The target is an OB-fold nucleic acid binding domain protein from Luteitalea, possibly one domain of it: MSRYSRPVLAVLLALGLAGCAMRAKTIADIRNDPGHYDHRQVEVTGRVTSAYSIPLVPYGLYKIDDGSAEITVLSQQRGTPSKGALVKVRGDVRQVANFGVTSVGLHIEEKDRDIVRR

The starting binder is a nanobody, numbered sequentially along its chain: QVQLQESGGGLVQAGGSLRLSCAASGSTSSIEGAGWYRQAPGKQRELVAVIIDFIIIYADSVKGRFTISRDNAKNTVYLQMDSLRPEDTAVYYCNAQLEDDPDRYYWGQGTQVTVSS

In silico complex, binder last:
Amino acid sequence: MSRYSRPVLAVLLALGLAGCAMRAKTIADIRNDPGHYDHRQVEVTGRVTSAYSIPLVPYGLYKIDDGSAEITVLSQQRGTPSKGALVKVRGDVRQVANFGVTSVGLHIEEKDRDIVRR
Amino acid sequence: QVQLQESGGGLVQAGGSLRLSCAASGSTSSIEGAGWYRQAPGKQRELVAVIIDFIIIYADSVKGRFTISRDNAKNTVYLQMDSLRPEDTAVYYCNAQLEDDPDRYYWGQGTQVTVSS
Repeated sequence: MSRYSRPVLAVLLALGLAGCAMRAKTIADIRNDPGHYDHRQVEVTGRVTSAYSIPLVPYGLYKIDDGSAEITVLSQQRGTPSKGALVKVRGDVRQVANFGVTSVGLHIEEKDRDIVRR
Repeated sequence: QVQLQESGGGLVQAGGSLRLSCAASGSTSSIEGAGWYRQAPGKQRELVAVIIDFIIIYADSVKGRFTISRDNAKNTVYLQMDSLRPEDTAVYYCNAQLEDDPDRYYWGQGTQVTVSS
């Protein structure tokens, strides 16, 4: 497989049969109607405003801000991007996360991320 | 030179309580995220609790017995340990990330907690 082309919208729209992502226009859309997005995959782009890779476990928490609002992203496998990075995040919206003990509130459980490049 | 100093450890009877403190000094920067870890003899260091902003995470083994908190004015993180058990015996370490150096995580030197039966 030589190269992934992203004919961005046509192929993805045609293959959305597996309960695939609802595209939120903004992070504020998610925060203003969390029940609509709950358990749904979203794709959002924002700048990392804070990041904490939890020592000794593969978990990390970071926040992204797309100019409309800020949302927490939980990474369970990859650590976090650097503060200040512009990232595109794909993941599931959750209002509760359980990893051992407590809820982290409304967040995105990260499935993948890309550092936005020019 | 940023330093983290744990205090509040000691010897306590099973069922008792201790409060650990972790103070950051050598910087005026606020703690961005912090956590408590512990290492019992012969075991690997393990996560106990993390606090990031208002998000709090506990290990299953301490849920309902331990409470992590912070005082931003004092740049200090606390671990209230209630209903202590002999298996909580360990050296407890704090870890913190400061706002002005987000790529660096600081460790304290550790404080011994011993719970007698």

The site comprises target strands bearing Y52, L61, K63, T72 and V104, and a hydrophobic loop from I54 to V57. The binder's CDR2 and CDR3 flank target Y52, while its framework residues Y37, R45 and W107 meet the loop. All structures and outcomes here are computed by structure prediction, not measured in an assay. Each design is compared with the baseline, the best design so far, initially the starting nanobody.

The first design is I57S+P102D. Binder I57, in CDR2, grazes target I54, L61, V101 and T102, and P102, in CDR3, rests on target K83. Predicted binding is reduced. D102 stays against K83, but S57 holds no steady contact, suggesting that serine is too small or polar for this greasy patch.

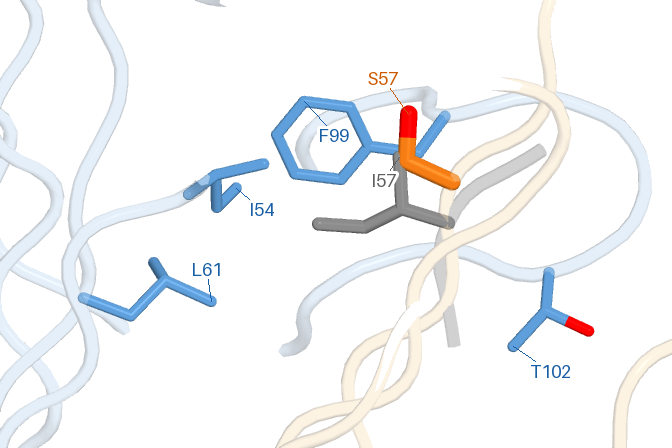
I57S near target I54, L61, F99 and T102, with the old side chain gray, the new one orange and target residues blue. These views use one predicted model apiece and draw its polar contacts as dashes; the discussion ignores those that don't recur across predictions.

Y58H replaces a CDR2 tyrosine that brushes target G100 and T102. Predicted binding is unchanged. Histidine is similarly peripheral, so this side chain probably matters little.

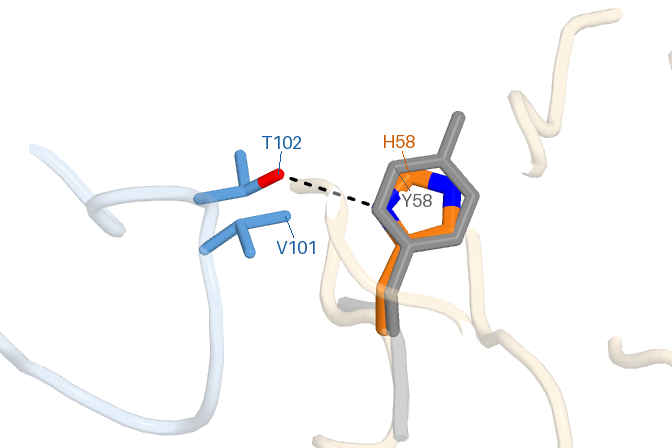
Y58H beside target V101 and T102.

In G35Y+I57F, two aromatics replace CDR1's G35, marginally touching target Y52, and the loosely held I57. The design scores level with the baseline. Y35 reaches target I54 and P55, and F57 meets target F99. Binder I52 loses target L61 and binder Y105 loses target Y52, so gains and losses may cancel.

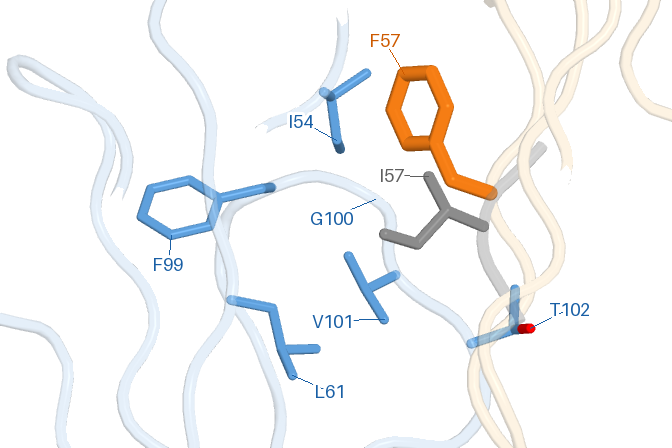
I57F among target I54, L61, F99, V101 and T102.

G33Y+I57Q again alters I57, along with a CDR1 glycine that skims target Y52. The predicted effect is strongly negative. No reliable pose emerges, so contacts cannot show which replacement is responsible.

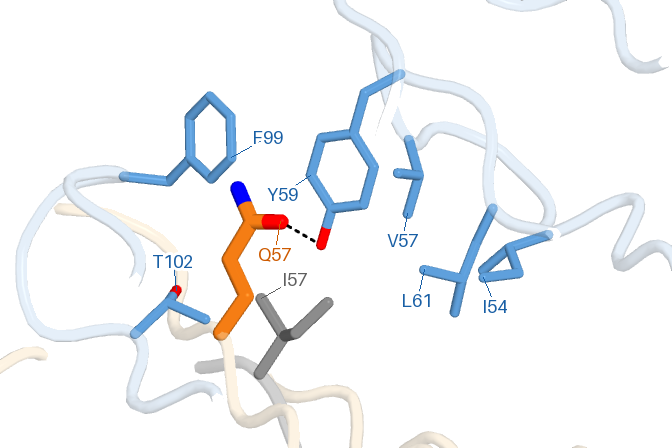
I57Q with target I54, V57, Y59, L61, F99 and T102.

Next comes I55P+Y58R, in CDR2, where I55 lies against target L61, T72 and V104 and Y58 is peripheral. Predicted binding stays about the same. Both new residues touch the target only lightly, but the pose shifts, bringing binder I56 onto target L61 and binder N95 onto target P55, which may compensate.

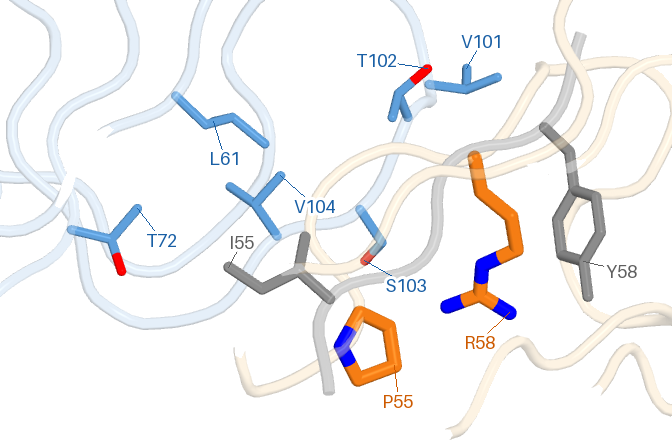
I55P+Y58R with target L61, T72 and V101 to V104.

Y105I replaces a CDR3 tyrosine that covers target Y52 and S53 and hydrogen-bonds to the S53 backbone. This is predicted to weaken binding. Isoleucine merely grazes target P55, and the loss of both ring and hydrogen bond is the likely cost.

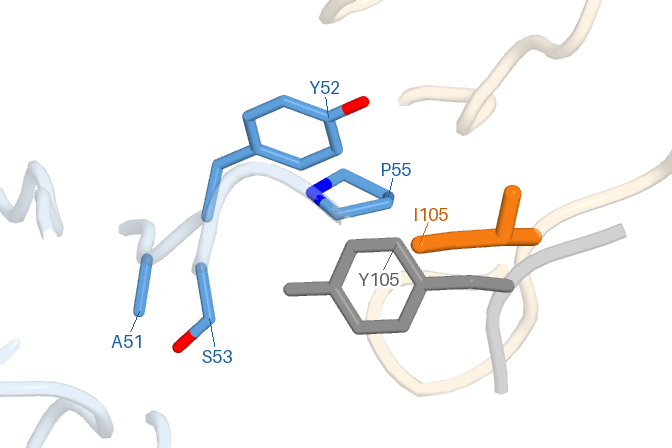
Y105I beside target A51, Y52, S53 and P55.

G33D+Y58E puts acids at two lightly engaged positions, G33 by target Y52 and Y58 by target G100 and T102. It scores far below the baseline, and the complex cannot be modelled with confidence. Charge near a largely nonpolar surface may be costly, though neither replacement is isolated.

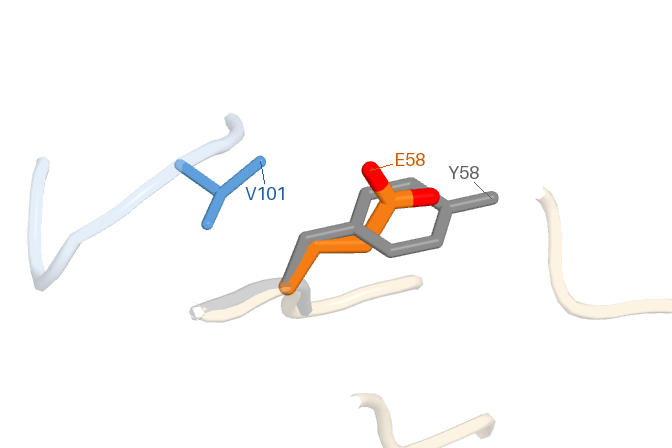
Y58E near target V101, with the variant laid onto the baseline's pose.

I57S alone removes the isoleucine's light contacts with target I54, L61, V101 and T102. It is expected to hurt. Serine now hydrogen-bonds to target T102 and the backbone of V101 and T102, yet these bonds apparently do not repay the lost hydrophobic bulk. This replacement could therefore account for the first design's decline.

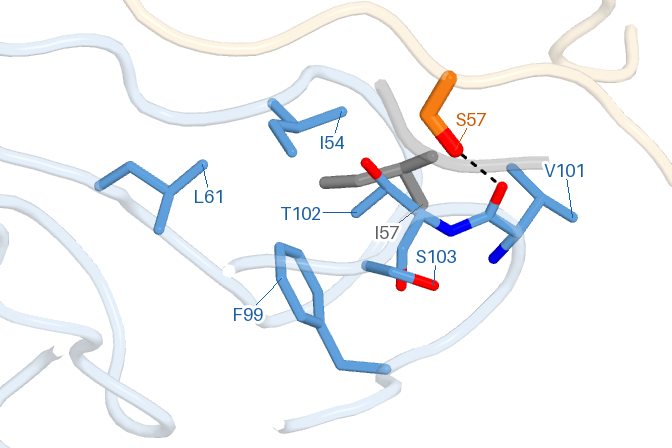
I57S with target I54, L61, F99 and V101 to S103.

E32D+Y105H shortens a CDR1 acid at the edge of target S50 and replaces the tyrosine over target Y52 and S53. The predicted effect is neutral. D32 remains marginal, while H105 contacts target Y52 and P55 and keeps the bond to the S53 backbone. Unlike isoleucine, histidine offers a ring with polar atoms, which seems sufficient.

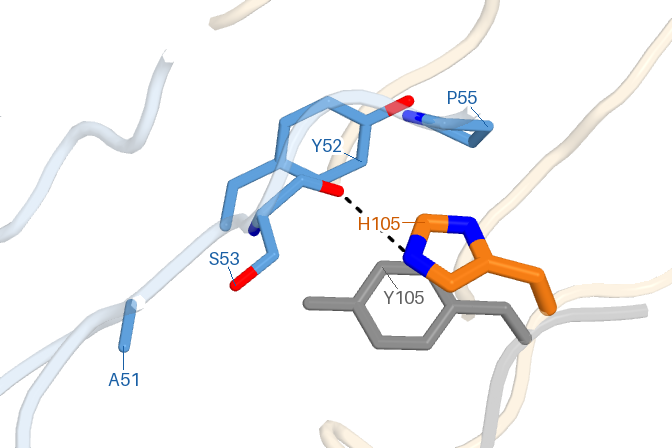
Y105H beside target A51, Y52, S53 and P55.

G35E+I52L replaces the glycine near target Y52 and the CDR2 isoleucine seated on target Y52 and L61. Predicted binding is sharply reduced, and no trustworthy pose remains. A charge beside the hydrophobic loop is a plausible cause, but leucine's different shape cannot be excluded.

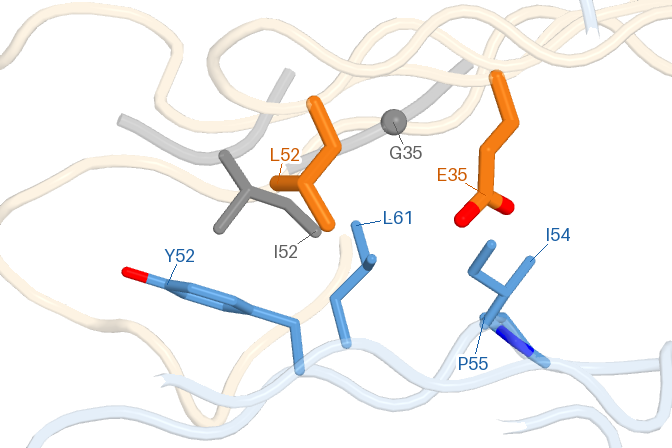
G35E+I52L with target Y52, I54, P55 and L61.

G33F places a ring where glycine only skims target Y52. Predicted binding is improved, and this becomes the baseline. F33 lies against target Y52, I54 and P55, probably filling unused hydrophobic space. The pose shifts: binder E32 gains a salt bridge to target K63, while binder Q97 loses its bond to the target A51 backbone. The earlier result with tyrosine here may thus reflect its hydroxyl or the accompanying I57Q.

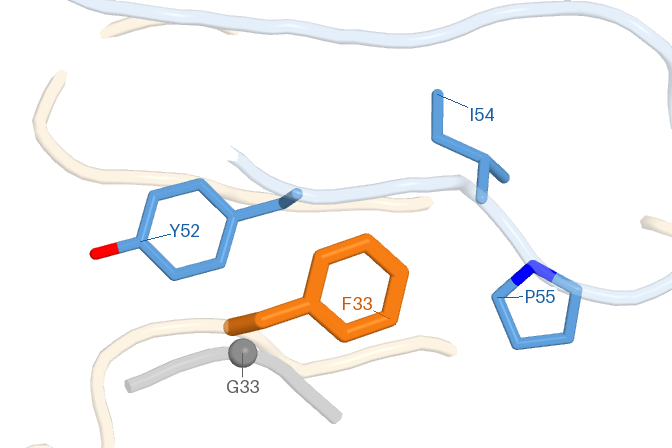
G33F with target Y52, I54 and P55.

I52V+D53E varies two CDR2 residues, I52 on target Y52 and L61, and D53, salt-bridged to target K63. Predicted binding holds steady. Valine and glutamate preserve those interactions, as conservative replacements often do, although binder E32 gives up its salt bridge.

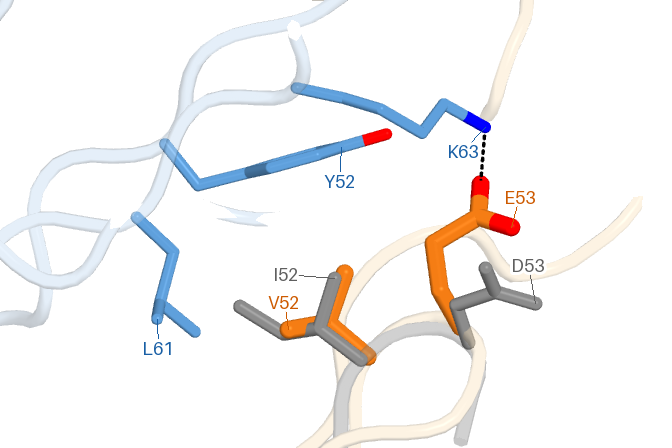
I52V+D53E with target Y52, L61 and K63.

E32D+I52F enlarges that same isoleucine and shortens E32, which now hydrogen-bonds to target Y52 and pairs with target K63. The design scores above the baseline and takes its place. D32 makes only faint contact, whereas F52 spreads across target S50, L61, Y62, K63 and T72. Binder F33 and I57 also settle on target L61. The ring's broad coverage of the strands is the likelier source of the gain, though it is not tested alone.

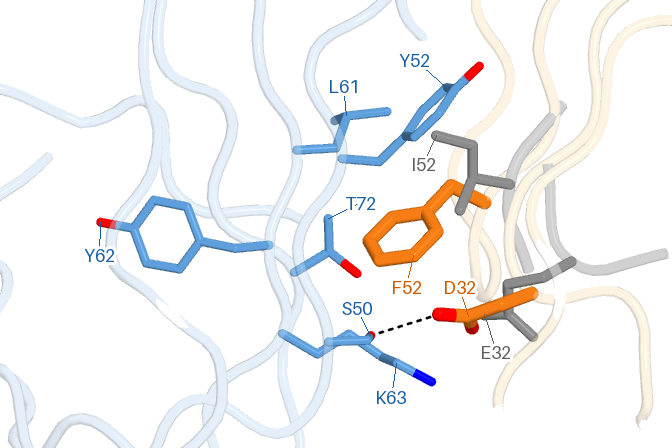
E32D+I52F with target S50, Y52, L61, Y62, K63 and T72.

I57Y+Q97F replaces I57, now against target L61, V101 and S103, and CDR3's Q97, against target Y52. The pair is predicted to weaken binding greatly. F97 touches target Y52 and P55, but Y57 retains only L61, and binder D60 loses its hydrogen bonds to target N98 and T102. Either ring may crowd the interface and loosen this edge.

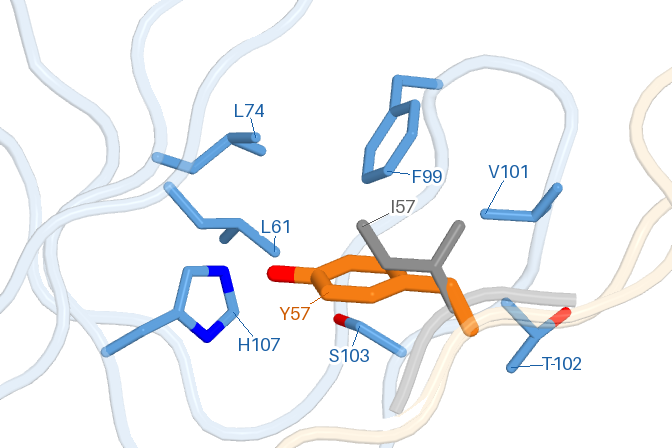
I57Y among target L61, L74, F99, V101, S103 and H107.

Q97A+E99Y trims the glutamine on target Y52 and replaces a CDR3 glutamate that brushes target K83. The predicted effect is positive, and both replacements are carried forward. A97 still meets target Y52, Y99 only grazes target K63, and binder L47 gains target I54. A smaller residue at 97 may ease the fit, but the contacts explain little.

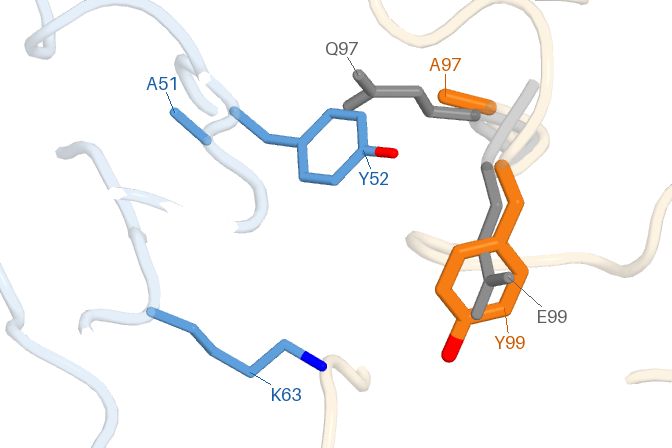
Q97A+E99Y with target A51, Y52 and K63.

I55P+A97K replaces I55, now against target T72 and G105 to H107, and the alanine on target Y52. It scores below the baseline. K97 bonds to the target A51 backbone and binder P55 keeps several contacts, but binder D53 loses its hydrogen bond to target T72. Proline is tolerated in the earlier pose, so either the lysine or proline's fit in this pose may be the cause.

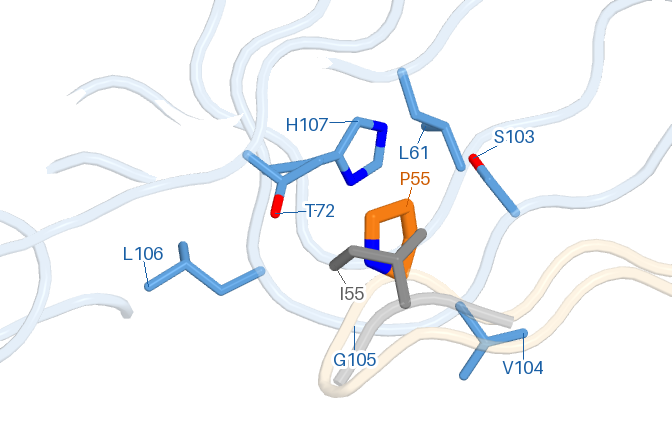
I55P with target L61, T72 and S103 to H107.

The best design overall carries E32D+G33F+I52F+Q97A+E99Y and scores far above the start, with a confidently predicted interface: QVQLQESGGGLVQAGGSLRLSCAASGSTSSIDFAGWYRQAPGKQRELVAVIFDFIIIYADSVKGRFTISRDNAKNTVYLQMDSLRPEDTAVYYCNAALYDDPDRYYWGQGTQVTVSS

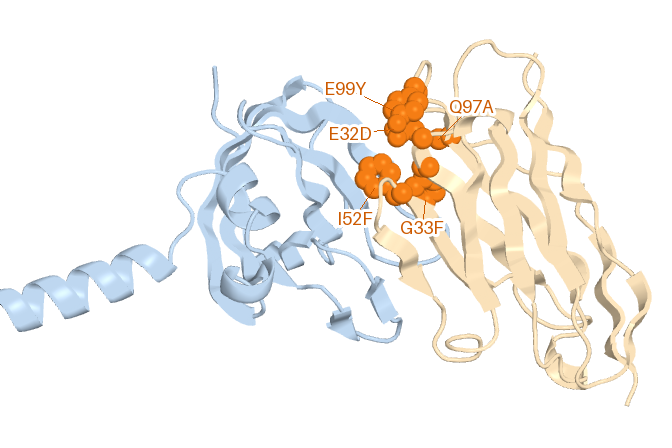
The final complex, with the target pale blue, the binder pale orange and side chains differing from the start as orange spheres.

The predictions favor hydrophobic coverage of target Y52, the adjoining loop and the strand surface around L61. Phenylalanine suits binder position 33, against target Y52, I54 and P55, and appears to suit position 52, across the strands. Position 105 favors a ring able to hydrogen-bond to the target S53 backbone. Isoleucine is the best-supported choice at 57, and a small residue may be preferable at 97. Around this core, binder Y37, R45, L47 and W107 hold the loop, I56 and Y58 pair through their backbones with target V104 and T102, and D32, D53 and D60 supply hydrogen bonds.

The predictions disfavor serine at binder position 57, even when it gains hydrogen bonds, and isoleucine at 105. On the weaker evidence of paired replacements, they also argue against acids at 33 or 35, glutamine or tyrosine at 57, and bulky residues at 97.